Interviewer: Oily side chains gain from being buried, while charged ones give up water at a cost. How does a nanobody grip a site that mixes both? Our target is a DUF2513 domain-containing protein from Orrella dioscoreae.

The target sequence is: MQREFDLVVTILGGLRDAPAAWLSTAEVVAAVQHPGADAISEERVLHHLHIMEDAGLVTRMDAVVDTRWRLTWTGYDTLDGDEDDDADV

The starting nanobody is: QVQLVESGGGLVQAGGSLRLSCAASGSTDGVLKMGWYRQAPGKQRELVATIFVTGSLNYADSVKGRFTISRDNAKNTVYLQMNSLKPEDTAVYYCRHVYFEDHRVTTYWGQGTQVTVSS

Predicted starting complex, target first:
């Protein structure tokens, strides 16, 4: 599970730091590659994007030409935010 | 399932120091962030400090410069070093971990540890 988790963190960071609000799947794949590391396949990235969508961390827009991805508020919050619905006591 | 156990609380004089620890048991893969909250009698629970999976840190303004959050890199254990303690720091301190597991984001809370700062 550690290798899967490392990829989740990398995708979160890639979407947060991107200059555009929405990235295509191909742009996400490009954003997660690192010099000197093994290439990460599109199939593996897409699998994790779907898992992250299930968890509410990302959302997608299926446009005519491609699928695009962005972080949800929860996705941003996991990297930088402190607010949590459970803390509103 | 993860269980959180806090330790290190107690009674201390103003100006003193305490170090809180929070250890996670069970599966510890996939921690997104860990932190400390506190609740004084009659007040709402408030954020004290958070350490994120990225290594970023966040502190409440009231504790900046006095408290330090840190983690054990080999374990999902989070610490809070509390220096220059004041009576207004008196509260129950709660540990919080947030995990990505089983295709979900899951939050765990500890039971709390009492910190009492006497004047």
């Amino acid at each position: 599970m550690q290798r899967e988790f490392d990829l989740v963190v990398t995708i979160l960071g890639g979407l947060r730091d991107a200059p555009a609000a929405w990235l295509s799947t191909a742009e996400v794949v490009a954003a997660v590659q690192h010099p000197g590391a093994d290439a990460i396949s599109e199939e593996r990235v897409l699998h994790h994007l779907h898992i992250m969508e299930d968890a509410g961390l990302v959302t997608r827009m299926d446009a005519v030409v491609d699928t695009r991805w962005r972080l949800t508020w929860t996705g941003y919050d996991t990297l930088d935010g402190d607010e949590d619905d459970d803390a509103d006591v | 399932q993860v269980q959180l156990v806090e330790s290190g609380g107690g009674l201390v004089q103003a100006g003193g120091s305490l170090r809180l620890s929070c250890a996670a048991s069970g599966s510890t893969d996939g921690v997104l962030k860990m932190g400390w909250y506190r609740q004084a009698p009659g007040k709402q629970r408030e954020l004290v400090a958070t350490i994120f999976v990225t290594g970023s840190l966040n502190y409440a303004d009231s504790v900046k410069g006095r408290f330090t959050i840190s983690r054990d890199n080999a374990k999902n254990t989070v610490y809070l070093q509390m220096n220059s303690l004041k009576p207004e720091d008196t509260a129950v301190y709660y540990c919080r971990h947030v995990y990505f597991e089983d295709h979900r984001v899951t939050t765990y809370w500890g039971q709390g540890t009492q910190v009492t700062v006497s004047s």

Designer: We can explore that through swaps in the binder's three recognition loops, CDR1 to CDR3. Every structure and every effect of a swap here is computed, not measured. Numbering runs sequentially along each chain, without an antibody scheme. The starting nanobody, our running best for now, has no reliable predicted placement on the target.

Interviewer: What does T50N/F100E do?

Designer: It underperforms the start in silico. The binder gains an amide in CDR2 and trades a CDR3 aromatic ring for an acid. Neither version docks convincingly, so contacts cannot explain the result.

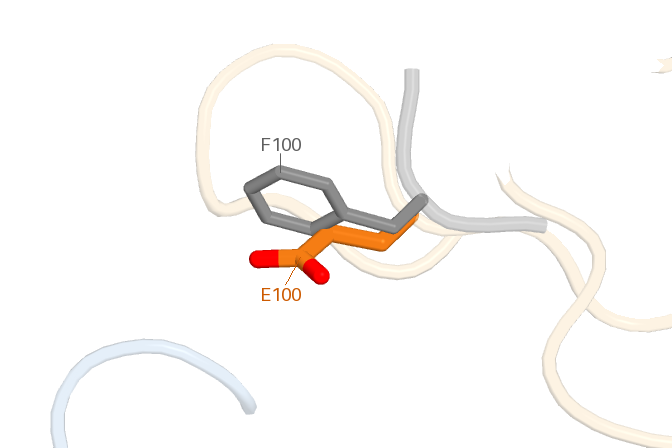
F100E with the old binder laid onto the new pose, the old side chain gray and the new one orange; target residues, blue in close-ups, are too distant to appear here. Throughout, dashed lines are the polar contacts of just the one model drawn; the text follows the consensus of the predictions, so the two can differ.

Interviewer: And V53Y/T107K?

Designer: Computed binding goes down from the start. A small branched side chain in CDR2 becomes a bulky phenol, and CDR3 gains a positive charge. The placement stays uncertain, and neither swap can be singled out.

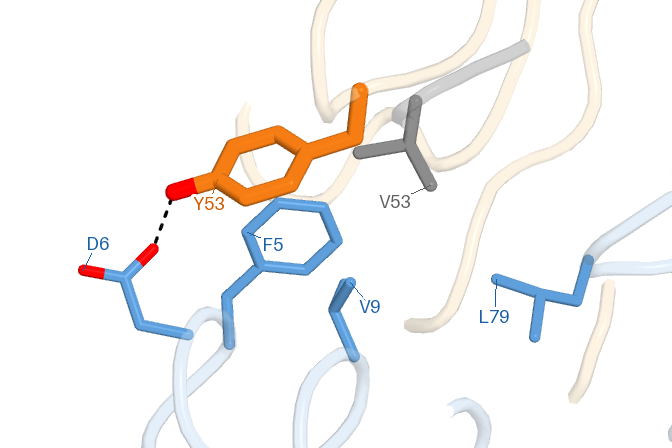
V53Y with target residues Phe5, Asp6, Val9 and Leu79.

Interviewer: How about L32D/F52I?

Designer: This design is expected to be a weaker binder than the start. It puts an acid in place of a CDR1 leucine and removes a CDR2 ring, without settling into a dependable pose.

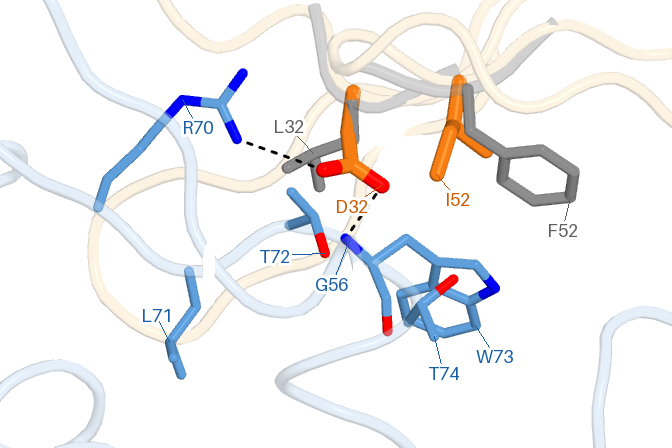
L32D/F52I, the old binder laid onto the new pose, with target residues including Arg70, Leu71 and Trp73.

Interviewer: What happens with V31M/R96H?

Designer: The pair is predicted to be harmful. Methionine lengthens a CDR1 side chain, while histidine largely removes a positive charge at the base of CDR3. No trustworthy contacts show which matters.

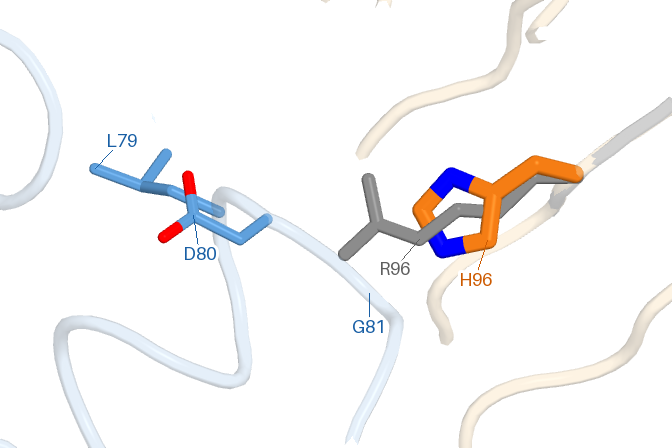
R96H, the old binder laid onto the new pose, with target Leu79, Asp80 and Gly81.

Interviewer: And L32I/F52Q?

Designer: It falls below the start in silico. Isoleucine keeps binder position 32 hydrophobic but shifts its branch point, and glutamine makes position 52 polar. Where the binder sits remains unresolved.

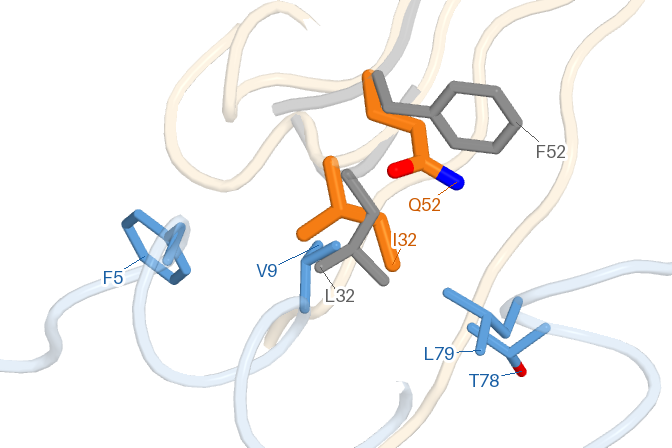
L32I/F52Q, the old binder laid onto the new pose, with target Phe5, Val9, Thr78 and Leu79.

Interviewer: What about F52N/H103L?

Designer: Predicted binding drops relative to the start. CDR2 exchanges its phenyl ring for a short amide, and CDR3 exchanges an imidazole for a greasy side chain. The modelled complex is too uncertain to supply a reason.

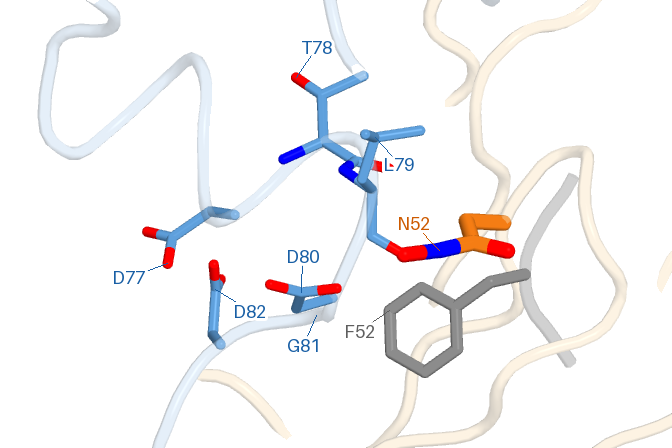
F52N with the target stretch from Asp77 to Asp82.

Interviewer: What does L32F do alone?

Designer: It is predicted to be harmful, and here the effect belongs to one swap. Both side chains are hydrophobic, so size or shape may matter at this CDR1 position, though no reliable pose supports that inference.

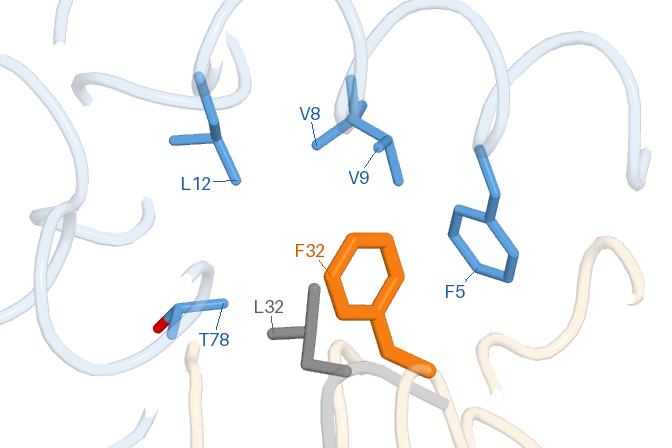
L32F with target Phe5, Val8, Val9, Leu12 and Thr78.

Interviewer: And L32F/S56K?

Designer: That also underperforms the start in silico. Adding a lysine in CDR2 does not rescue the phenylalanine design or give it a definite placement.

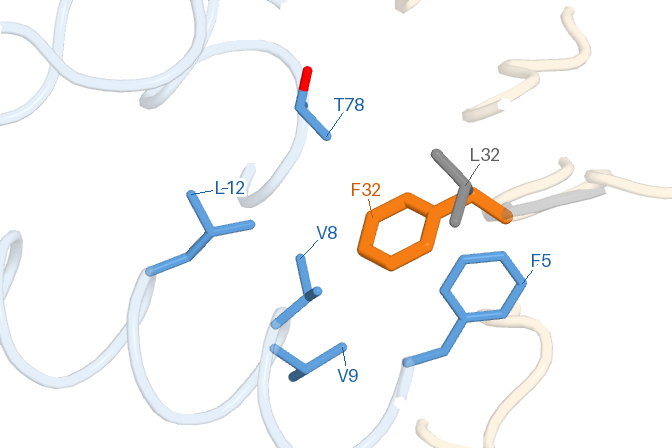
L32F, the old binder laid onto the new pose, with target Phe5, Val8, Val9, Leu12 and Thr78.

Interviewer: How does K33N/T54I fare?

Designer: We expect a weaker binder than the start. CDR1 loses a positive charge and CDR2 loses a hydroxyl, but neither position has dependable contacts to interpret.

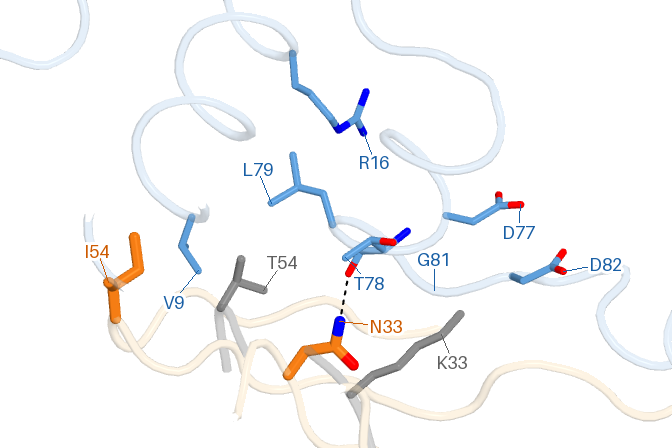
K33N/T54I with target residues including Arg16, Asp77, Thr78 and Leu79.

Interviewer: What about D29S/H103K?

Designer: Computed binding declines. These swaps, in CDR1 and CDR3, both make the binder more positive, yet docking remains doubtful. That suggests net charge alone is not enough, even against an acidic target.

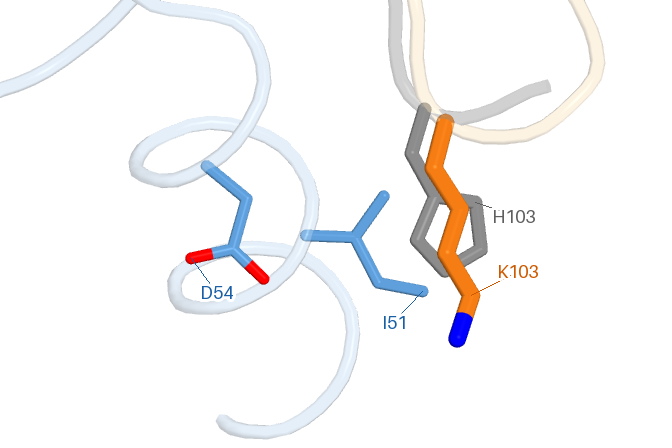
H103K with target Ile51 and Asp54.

Interviewer: And L32R/R104E?

Designer: The combination is predicted to hurt. It puts a charge on a hydrophobic CDR1 position and reverses one in CDR3, again without a credible pose.

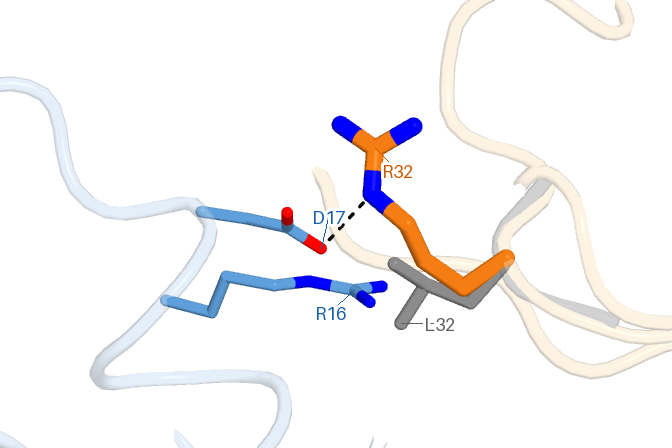
L32R, the old binder laid onto the new pose, with target Arg16 and Asp17.

Interviewer: What comes of K33N/F52H?

Designer: It underperforms in silico, so the start is still the running best. The CDR1 lysine becomes a short amide and the CDR2 ring becomes smaller and more polar. The structures leave the cause open.

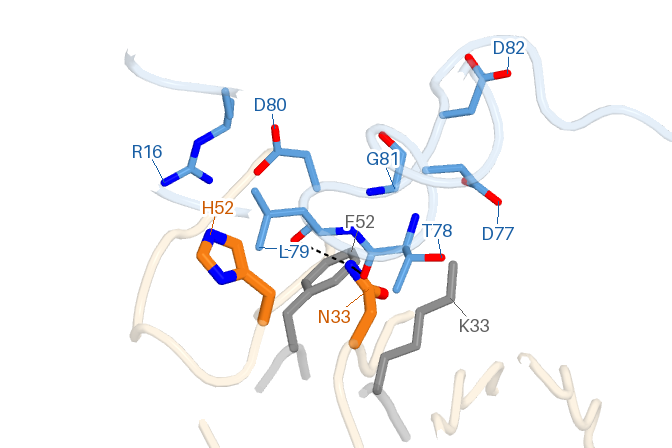
K33N/F52H with target Arg16 and the stretch from Asp77 to Asp82.

Interviewer: How about N58R/F100W?

Designer: This design outperforms the start in silico and becomes the running best. It also has an interpretable pose. In CDR3, binder Trp100 rests against target Phe5, Val8, Ile51, Met52, Ala55 and Leu57, a hydrophobic patch formed mostly by helices. In CDR2, binder Arg58 lies against target loop residues Asp82 and Glu83 and hydrogen bonds to their backbone.

The broad indole plausibly covers the patch better than phenylalanine, and far more naturally than the earlier glutamate, while arginine reaches farther than asparagine. The swaps arrive together, so neither gets sole credit.

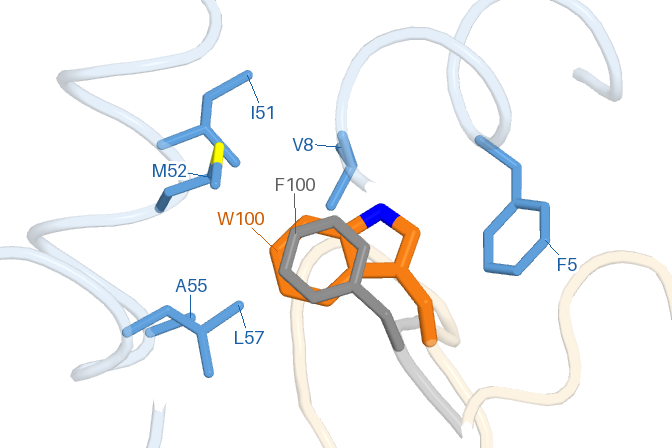
F100W with target Phe5, Val8, Ile51, Met52, Ala55 and Leu57.

Interviewer: What does K33Q/S56R do on that background?

Designer: Computed binding goes up, and both swaps carry forward. Binder Lys33 makes salt bridges with target Asp77 and Asp85 and a hydrogen bond to the Asp77 backbone. Gln33 gives up the bridges but bonds to the backbone of both Asp77 and Thr78. Binder Ser56 only grazes target Leu79 and Asp80, whereas Arg56 lies along Asp80, Asp82 and Glu83 and bonds to the backbone of Asp80 and Asp82.

Elsewhere, binder Thr54 gains contact with target Asp80, and binder Arg58 forms a salt bridge with target Asp85. The added contacts may outweigh the lost bridges. The earlier Asn33 and Lys56 come with different partner swaps and without Trp100 or Arg58, so they are not clean comparisons.

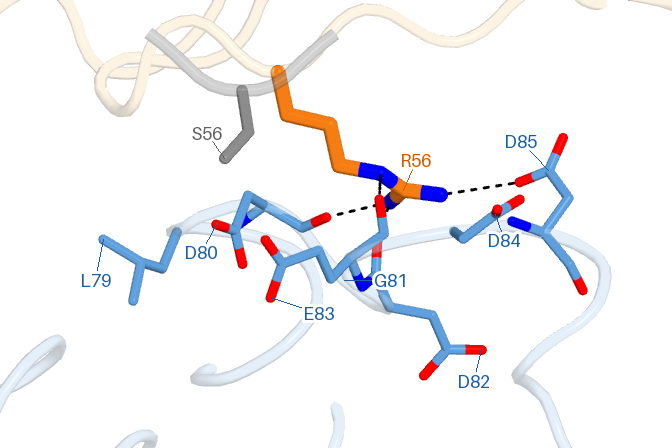
S56R with the target stretch from Leu79 to Asp85.

Interviewer: And T54R?

Designer: It is predicted to be helpful and joins the running best. Binder Thr54, in CDR2, touches target Leu79 and Asp80 and hydrogen bonds to Asp80. Arg54 keeps the Leu79 contact and forms salt bridges with target Asp17 and Asp80. There is a possible cost, since binder Arg54 and Arg56 now both sit near the target's positive Arg16. With only one swap involved, a fair inference is that reaching those acids outweighs the repulsion.

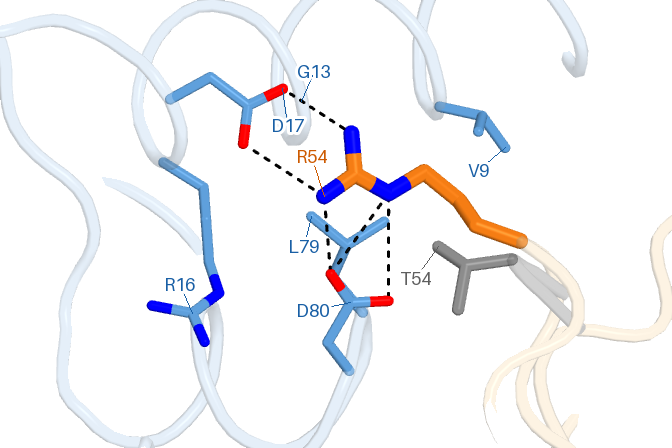
T54R with target Val9, Gly13, Arg16, Asp17, Leu79 and Asp80.

Interviewer: What happens with R56W/R104K?

Designer: Computed binding falls sharply, and the running best stays as it is. Before the swaps, binder Arg56 leans on target Asp80 near Arg16, while binder Arg104 in CDR3 just brushes target Ala55. Afterward, the binder has no reliable placement. A rigid indole may suit that acidic edge poorly even though it removes a like charge, but the lysine could also contribute.

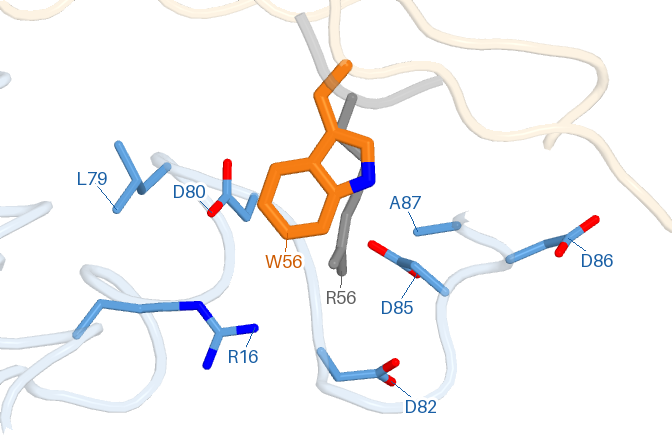
R56W laid onto the earlier design's pose, with target residues including Arg16, Asp80, Asp82 and Asp85.

Interviewer: How about L32V/R58F?

Designer: This is expected to be a much weaker binder, and neither swap is kept. In the running best, binder Leu32 nestles against target Phe5 and Thr78, and binder Arg58 touches target Asp85 and forms a salt bridge with it. The variant no longer docks convincingly. Valine may be too short, and phenylalanine cannot make that bridge, but their effects cannot be separated.

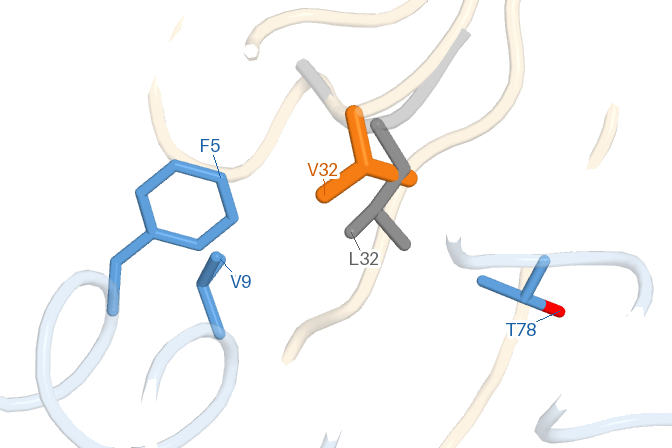
L32V laid onto the earlier design's pose, with target Phe5, Val9 and Thr78.

Interviewer: And Y99V/T106V?

Designer: It outperforms the running best in silico, so both swaps are kept. Neither CDR3 position makes a consistent target contact before or after, so contacts do not explain the gain. Valine favors extended backbones and might help support the loop carrying Trp100, but that is conjecture.

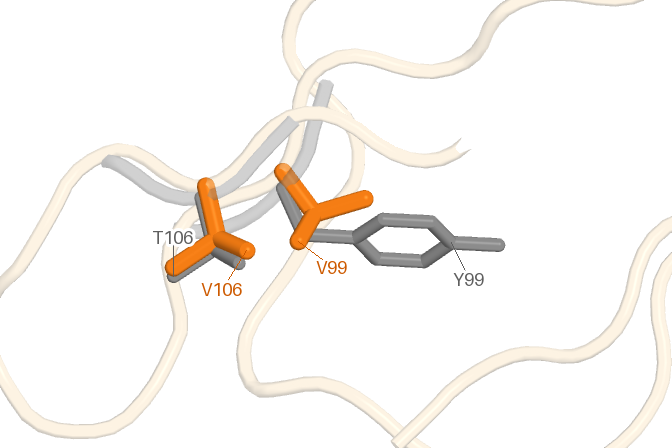
Y99V/T106V, with no target residue near enough to be drawn.

Interviewer: Which design is best overall?

Designer: That last one, which carries K33Q/T54R/S56R/N58R/Y99V/F100W/T106V. It is expected to be a far stronger binder than the start, although its predicted interface is only moderately confident.

Its sequence is: QVQLVESGGGLVQAGGSLRLSCAASGSTDGVLQMGWYRQAPGKQRELVATIFVRGRLRYADSVKGRFTISRDNAKNTVYLQMNSLKPEDTAVYYCRHVVWEDHRVVTYWGQGTQVTVSS

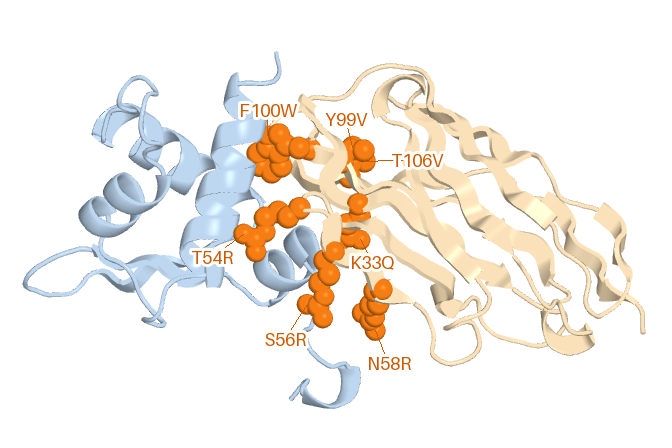
The whole final complex, with the target pale blue, the binder pale orange and the side chains that differ from the start as orange spheres.

Interviewer: So what does this target want from a binder?

Designer: The predictions favor a hydrophobic anchor beside a polar, positively charged flank. The anchor is a large aromatic, binder Trp100, on target Phe5, Val8, Ile51, Ala55 and Leu57. Around it, binder His103 meets target Ile51 and binder Val105 meets target Leu57. Aliphatic side chains extend the cover, with binder Leu32 on target Phe5 and Thr78, and binder Val53 on target Phe5 and Val9. The ring of binder Phe52 lies over target Leu79 to Gly81.

On the acidic flank, they favor long hydrogen bond donors. Binder Gln33 engages the backbone of target Asp77 and Thr78, binder Arg54 bridges target Asp17 and Asp80, and binder Arg56 touches target Asp80 and bonds to the Glu83 backbone. Binder Arg58 is retained, but its earlier bridge to target Asp85 is not among the final contacts, so its role is less certain. Valines at binder positions 99 and 106 are favored as a pair, apparently indirectly.

The predictions argue against phenylalanine at binder position 32 and against relying on positive charge without regard to placement. More tentatively, because the evidence comes from paired swaps, they disfavor other replacements of Leu32, replacing Phe52, an acid at position 100, and aromatic rings in place of Arg56 or Arg58.